Interviewer: The starting design is a 91-residue minibinder: HDDDEFDEVEFEVDDDEDEDEVLERLAEKVREIYKEHKENNDDDDEEVKILIRFPRTKGYGSIEIVGRSSDIEELIERAQEYVRKYRRLRR

Its target is phosphoglycolate phosphatase from Eggerthellaceae, or possibly one domain of it: MERSNLKGFVFDLDGTLLDTLPDLVVLTNETLSRHGYPTHSTEAICGFVGKGAAMLIRRALPAECSDAEVDAVVATWRELFPSLGHANTKPYEGVPELLRELKGRGCRLAVLSNKFDAGTREVIAAHFPGVFDEVHGECTDYPRKPDPTGLEKTIVQLGCDPSEVGYVGDSGTDMEVAVRAHAAPLGVSWGYQSRATLIEGGARVIVDHPRDLLVWAQN

This is the structural model for those sequences.
């Protein structure tokens, strides 16, 4: 049973706070082109996203590419990220207002993303300066979701118990990490994955607009 | 009734309705649909969704709550809790 009157909220970035897919398509296809590989449609790249840059590139490259070739393409992708990776990225409708209201209620706010840590920090600093108490992307100390380690560390850093925290996300992986960390899995419908995928990952609640998340927030 | 499938129950909250009456109406609707479904189908535990709609003039929208048919009373209790929380937000 998911809990209400939550004191902390941890958010996914891509597909939850920010609509990043168009910029990810541009960045990924430019990277592939520079390395002489075929590009992909928006629909294909959407299917590759969610498990970090290395997996995104692995899925986008021909299957016969070596680990060294994948690593080289990933390096270019990360190098181009500051200029191409979020130039036209915008918050989903209602997200800035939600975050303002949660802060006003004294809720603790964090980001935990499978996006590489430097890129995560850059995007959040650009779009939500001063809003989040903790911002973490994938790195050695914050391994990719659904490994619960990153979320568990983040909850402690917020000064919360897991029972006081909701994890807000648009993917099955987001719901699974919340379940594994004993936080409330709060699925959102406006992102990239289907309601069925959210439910398979452990969602017991799905909201259709950011302001509906206030139902779970402390007053 | 006729537009609701057992696996997806739609329920609209009226802001002018007494809270106890709203909660009772929600519970009655879900139980009635479940009873009709159970009478026509042998019971596998099924996924059940309740879509709770808030008045459009309030600016909220909808919340979908997911549970199992084997524990329909728990699902109703969760839905009722969220209706209570919605009414307290007052927008």
């Amino acid at each position: 049973m998911e809990r209400s009157n939550l004191k902390g909220f941890v958010f996914d970035l891509d597909g939850t706070l920010l609509d990043t897919l168009p910029d990810l398509v541009v960045l990924t296809n430019e990277t592939l082109s520079r390395h002489g590989y075929p590009t992909h449609s928006t629909e294909a790249i959407c299917g590759f996203v969610g498990k970090g840059a290395a997996m995104l590139i692995r899925r986008a490259l021909p299957a016969e590419c070596s680990d060294a070739e994948v690593d080289a393409v990933v390096a270019t992708w990360r190098e181009l990220f500051p200029s191409l990776g979020h130039a036209n990225t915008k918050p989903y409708e209602g997200v800035p207002e939600l975050l303002r209201e949660l802060k006003g209620r004294g809720c603790r706010l964090a980001v935990l993303s499978n996006k590489f840590d430097a890129g995560t920090r850059e995007v959040i600093a650009a779009h939500f300066p001063g809003v989040f108490d903790e911002v973490h992307g994938e790195c050695t100390d914050y391994p990719r979701k659904p490994d619960p380690t990153g979320l568990e560390k983040t909850i402690v850093q917020l000064g919360c118990d897991p029972s006081e925290v909701g994890y807000v996300g648009d993917s099955g992986t987001d719901m699974e990490v919340a379940v594994r960390a004993h936080a409330a899995p709060l699925g959102v419908s406006w992102g990239y994955q289907s309601r069925a995928t959210l439910i398979e990952g452990g969602a017991r609640v799905i909201v259709d607009h950011p302001r509906d998340l206030l139902v779970w927030a402390q007053n | 009734h006729d537009d609701d499938e057992f696996d997806e129950v739609e329920f609209e909250v009226d802001d002018d309705e007494d809270e106890d009456e709203v909660l009772e109406r929600l519970a009655e609707k879900v139980r009635e649909i479940y009873k009709e479904h159970k009478e026509n189908n042998d019971d596998d535990d099924e996924e059940v969704k309740i879509l709770i709609r808030f008045p459009r003039t309030k600016g909220y929208g909808s919340i979908e709550i997911v549970g199992r048919s084997s524990d329909i009373e728990e699902l109703i209790e969760r839905a009722q809790e969220y209706v209570r929380k919605y009414r307290r937000l007052r927008r």

How does the binder sit?

Designer: All structures here are modeled, so every effect on binding is a prediction, not a measurement. The binder's third strand pairs with a target strand, through backbone hydrogen bonds from E64 to target I206 and from V66 to target R204. Along the binder's second helix, Y82, K85 and L89 cover a hydrophobic patch formed by target L214, V215 and W216, while E74 and R78 form salt bridges with target R204 and E2, respectively.

Interviewer: What does E64V+L89E do in the first round?

Designer: It ranks far higher and becomes the current lead. On the strand, V64 keeps the backbone bond but trades a salt bridge with target R195 for packing against it, and binder E8 takes up the bridge. On the helix, E89 still touches target L214 and adds a salt bridge to target R105. Binder R56 also pairs with target D208. Valine suits strands and glutamate complements arginine, so either substitution could be responsible.

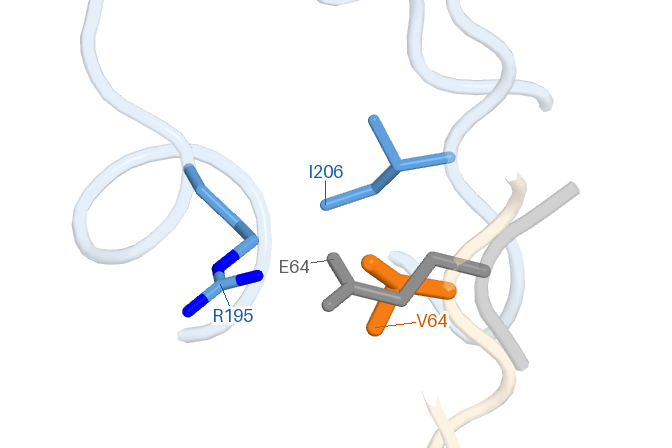
E64V beside target R195 and I206, with the old side chain gray, the new one orange and target residues blue. These views use one predicted model apiece and draw its polar contacts as dashes; the discussion ignores those that don't recur across predictions.

Interviewer: And G61H+V64D?

Designer: That pair is predicted to impair binding severely. In the current lead, these strand positions graze target D208 and rest against target R195, respectively, but the variant cannot be placed reliably. Histidine may crowd the space glycine leaves, and aspartate is a poor strand former.

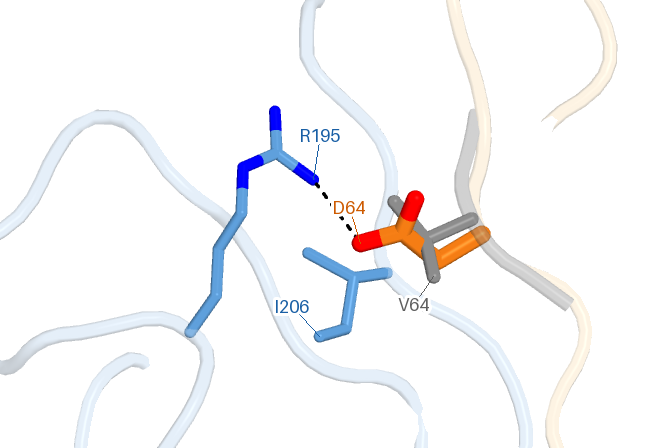
V64D with target R195 and I206.

Interviewer: How does E47P+Y82N fare?

Designer: It ranks far lower, and the binder sits differently. Y82 lies against target V215 and W216, whereas N82 hydrogen-bonds to target R195 and D208. In the second strand, P47 loses the glutamate's faint contact with target I199. Uncovering the hydrophobic patch and putting proline in a strand are both plausible costs.

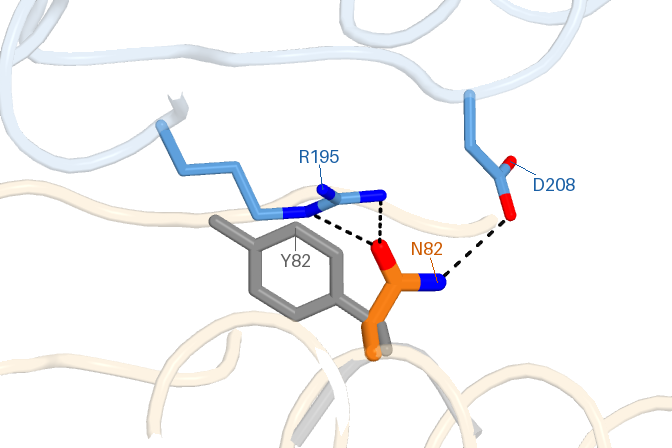
Y82N with target R195 and D208, the old binder overlaid on the new pose.

Interviewer: What about I65K+E89R?

Designer: It ranks far below the current lead, with no dependable pose. Strand residue I65 only brushes target R204 and V205, while E89 pairs with target R105. Both substitutions would bring positive charge near target arginines, so I suspect repulsion.

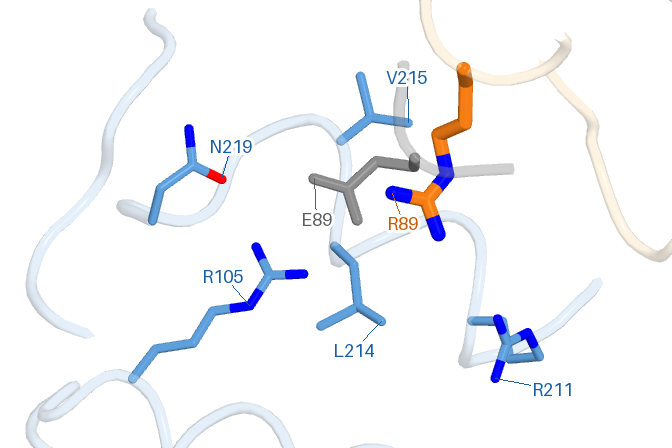
E89R near target R105, L214 and V215.

Interviewer: What happens with V66Y?

Designer: Predicted binding is greatly impaired. V66 nestles against target I199 and R204 and bonds to the latter's backbone, whereas tyrosine leaves the binder's placement uncertain. The ring is probably too large for this spot in the strand pairing.

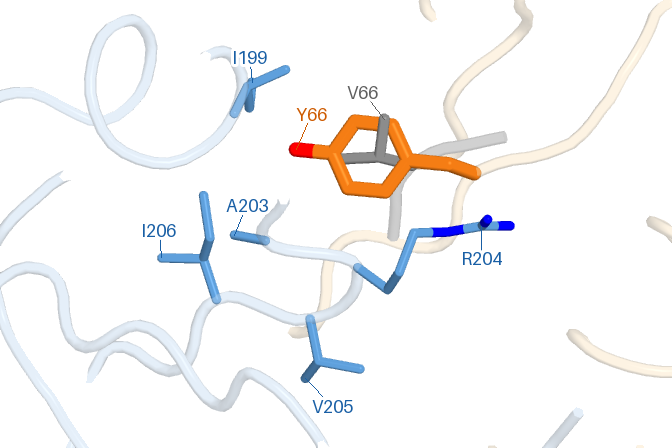
V66Y among target I199, R204 and I206.

Interviewer: Where does I63M+R78Q land?

Designer: It ranks much lower, and the binder shifts. I63 fits against target V207 and W216, but M63 meets target M1 instead. R78 forms a salt bridge with target E2 and a hydrogen bond to the backbone of target R204, while Q78 merely grazes target M1. Binder F6 finds target A196 and I199, but binder E8 loses its bridge to target R195. Each original side chain may help hold the binder in place, and this round cannot separate them.

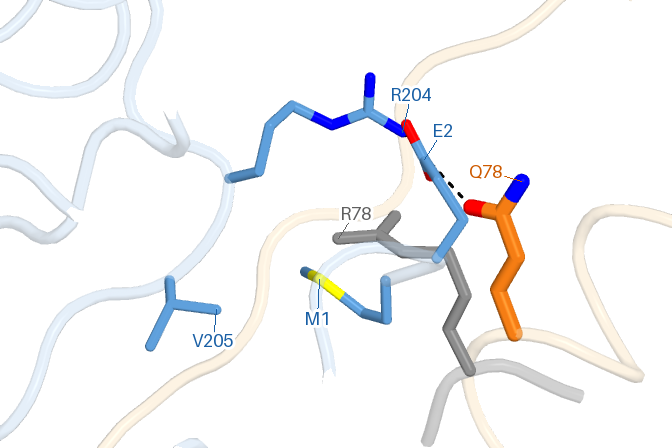
R78Q with target M1, E2, R204 and V205.

Interviewer: What comes of V66Y+K85V?

Designer: This also ranks far lower, without a trustworthy pose. On the helix, K85 hydrogen-bonds to target S4 and leans on target V215, and a valine side chain cannot make that bond. But V66Y, beside target I199 and R204, ranks far lower by itself, so this says little about K85V.

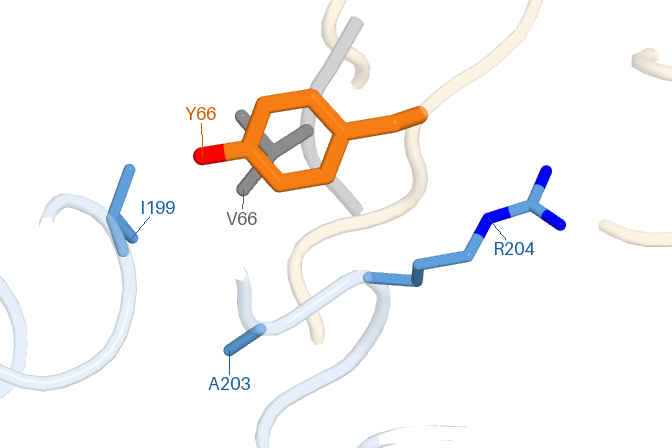
V66Y with target I199, A203 and R204.

Interviewer: And E74N+R88F?

Designer: It is predicted to impair binding sharply, and no reliable placement emerges. Both positions lie on the second helix, where E74 pairs with target R204 and R88 scarcely reaches target N219. Neutral asparagine cannot keep the salt bridge, and phenylalanine puts a hydrophobic ring at the rim of the interface. Either could contribute.

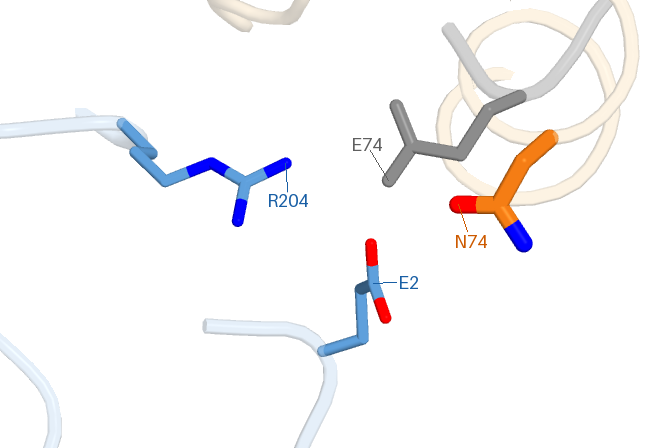
E74N near target E2 and R204.

Interviewer: How does E77N+E89K compare?

Designer: It ranks lower than the current lead. On the helix, N77 loses the glutamate's contact with target M1. K89 gains a hydrogen bond to the backbone of target L214, but replaces the salt bridge to target R105 with two positive charges side by side. Both variants with a basic residue at 89 rank lower, which suggests a preference for an acid, although each carries a second substitution.

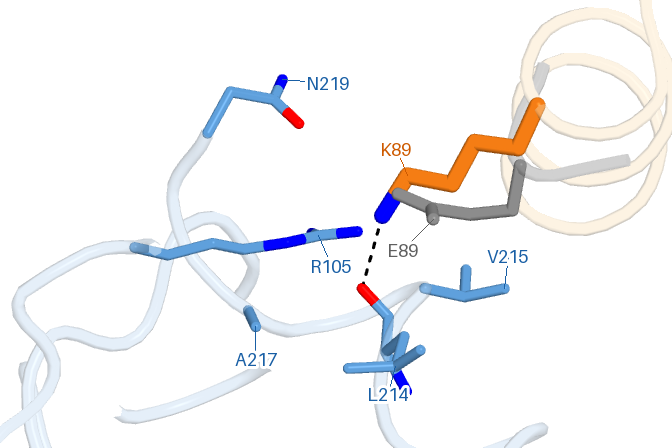
E89K with target R105, L214 and V215.

Interviewer: What is the effect of V64E+K85R?

Designer: The design ranks far lower. E64 regains its salt bridge with target R195. R85 stays against target V215 and exchanges the lysine's hydrogen bond to target S4 for bonds to target N5 and the V215 backbone. Elsewhere, binder E8, R56 and R78 lose their bridges to target R195, D208 and E2, respectively. E64 may compete with E8 for the same arginine, but I cannot assign the loss to one substitution.

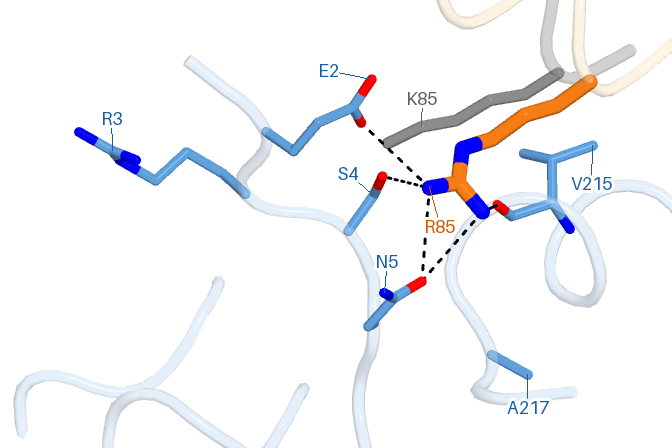
K85R near target S4, N5 and V215.

Interviewer: What does Y82L do?

Designer: It is predicted to improve binding greatly, and it joins V64 and E89 in the current lead. Tyrosine touches target V215 and W216, while leucine touches only W216. The gains appear around it: binder S62 forms a backbone hydrogen bond with target D208, I63 meets target D212, and Y86 covers target V215, although binder F54 leaves D212. My inference is that a smaller, still hydrophobic side chain lets helix and strand settle together. Asparagine is smaller too, but lacks that hydrophobic character.

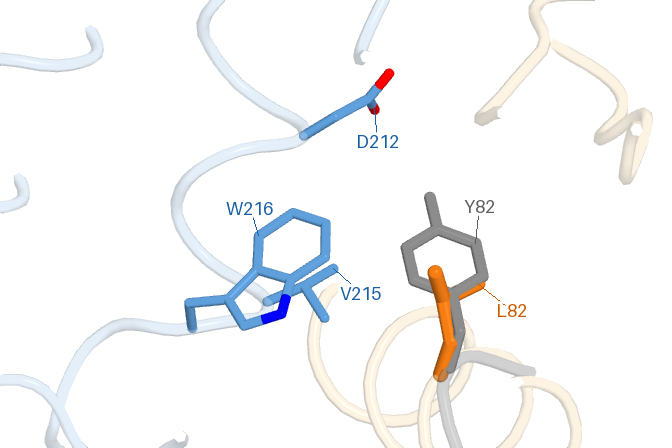
Y82L with target D212, V215 and W216.

Interviewer: And D71E?

Designer: The ranking is essentially unchanged, so the current lead keeps D71. This position lies in a binder loop, and neither acid makes lasting contact with the target. Binder R56 is no longer close to the like charge of target R211, with no evident benefit.

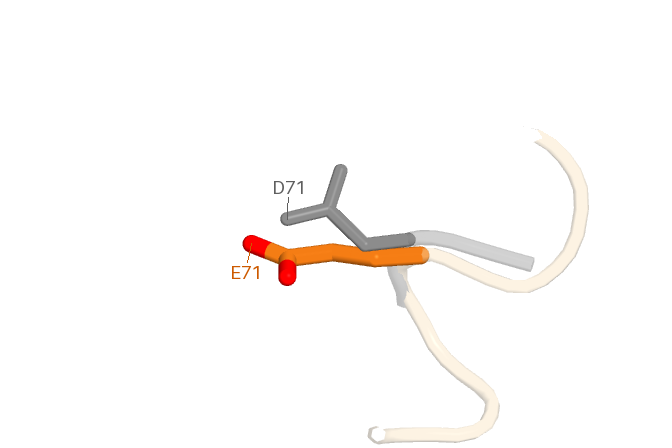
D71E, with no target residue near enough to be drawn.

Interviewer: How about S62T+I65L?

Designer: That ranks higher, and both strand substitutions carry forward. T62 keeps the bonds its backbone makes to target D208, though the serine's side-chain bond disappears. I65 only brushes target R204, and L65 lightly touches target E2, R204 and V205. Binder L82 now reaches target V215 as well. Threonine's preference for strands might help, but the contacts do not clearly explain the gain.

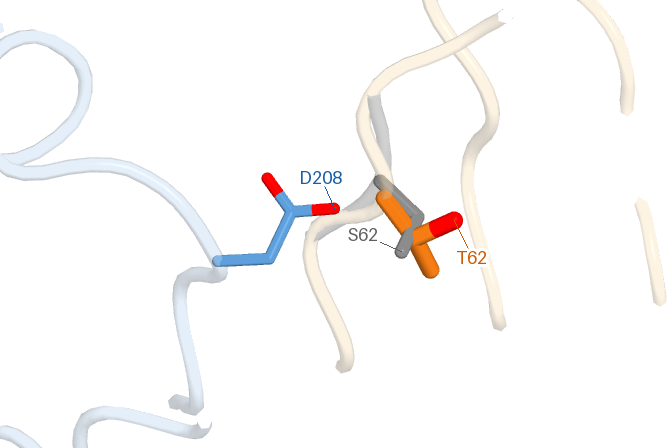
S62T beside target D208.

Interviewer: What follows from S70A+L82Y?

Designer: It is predicted to impair binding heavily. Loop position 70 has no stable target contact as either serine or alanine. L82 covers target V215 and W216, but Y82 keeps only W216, and the binder shifts. T62 now pairs with the backbone of target I206, binder R56 loses its salt bridges to target D208 and D212, and binder K49 leaves target I199. Given the result for Y82L alone, tyrosine's bulk is the likelier cause.

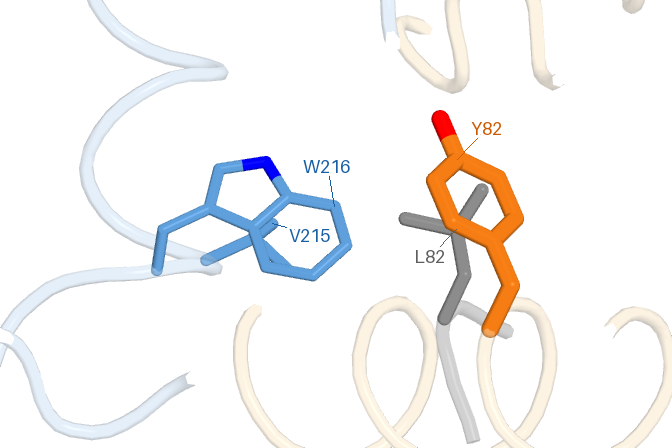
L82Y with target V215 and W216.

Interviewer: Where does K49Q+K85R rank?

Designer: Higher, and it becomes the current lead. In the second strand, Q49 keeps the lysine's packing against target I199 and adds a hydrogen bond to target R195, while removing a positive charge near that arginine. R85 again swaps target S4 for bonds to target N5 and the V215 backbone. Neither substitution is isolated, but R85 is evidently tolerated here, which points toward V64E as the problem in their earlier pairing.

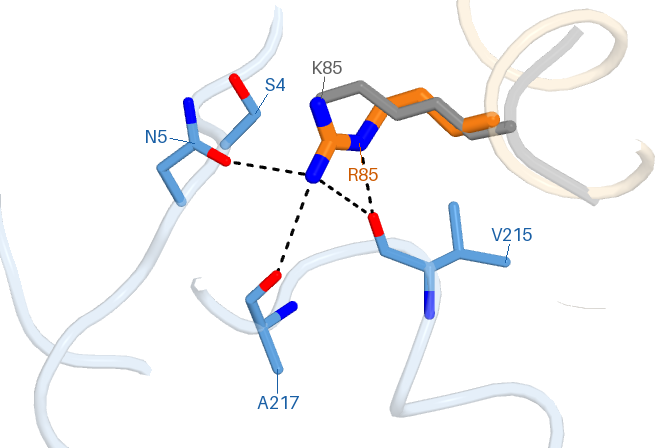
K85R with target S4, N5, V215 and A217.

Interviewer: And L51V+R56S?

Designer: That pair ranks lower. Position 51, in the second strand, only skims target R195 with either side chain. R56 reaches from a loop to form salt bridges with target D208 and D212 and to rest on target H209, and serine keeps none of this. Binder T62 also loses a hydrogen bond to target D208. New packing, from binder E47 to target I199 and E89 to target V215, apparently does not compensate. Losing the arginine is the likelier cost.

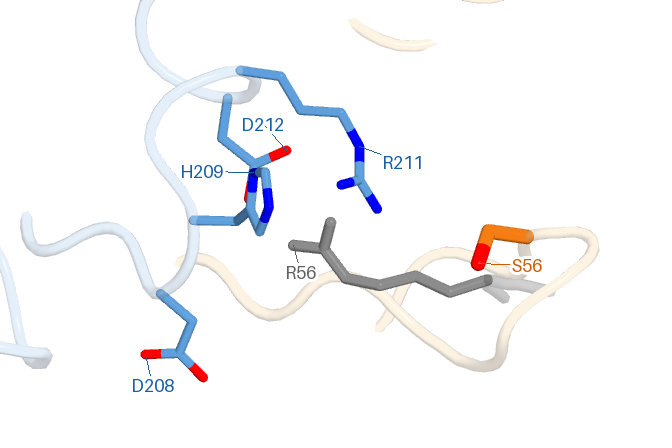
R56S near target D208, H209, R211 and D212.

Interviewer: Which design ranks highest overall?

Designer: The one carrying K49Q+S62T+E64V+I65L+Y82L+K85R+L89E. It ranks far above the start, and its interface is modeled with confidence. Its sequence is: HDDDEFDEVEFEVDDDEDEDEVLERLAEKVREIYKEHKENNDDDDEEVQILIRFPRTKGYGTIVLVGRSSDIEELIERAQELVRRYRRERR

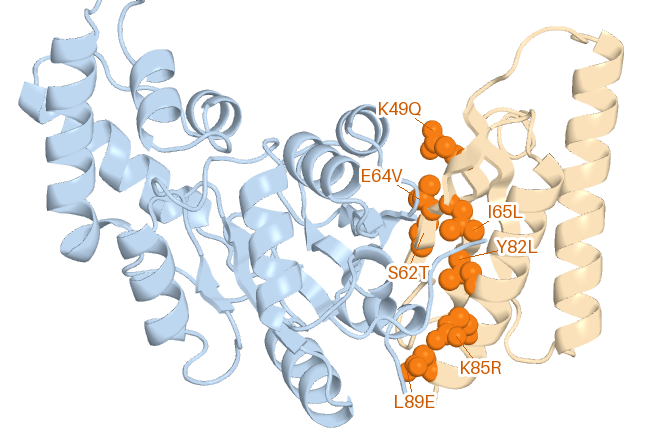
The final complex, with the target pale blue, the binder pale orange and side chains that differ from the start as orange spheres.

Interviewer: So what does this target want from a binder?

Designer: The predictions favor a strand that pairs with the target backbone at R204, I206 and D208, built from beta-branched residues: binder T62, I63, V64 and V66. Beside it, they favor a helix covering target V215 and W216, with a medium-sized hydrophobic residue at 82, supported by R85 and Y86. Leucine at 82 is the clearest single gain.

Around that core, they favor complementary polar side chains: binder E8 and Q49 for target R195, R56 for target D208 and D212, R78 for target E2, and E89 for target R105.

They disfavor bulky tyrosine at 66 or 82. With less certainty, because the evidence comes from paired substitutions, they also disfavor an acid at 64, positive charge at 65 or 89, a small polar residue at 82, proline in the second strand, and giving up the arginines at 56 and 78.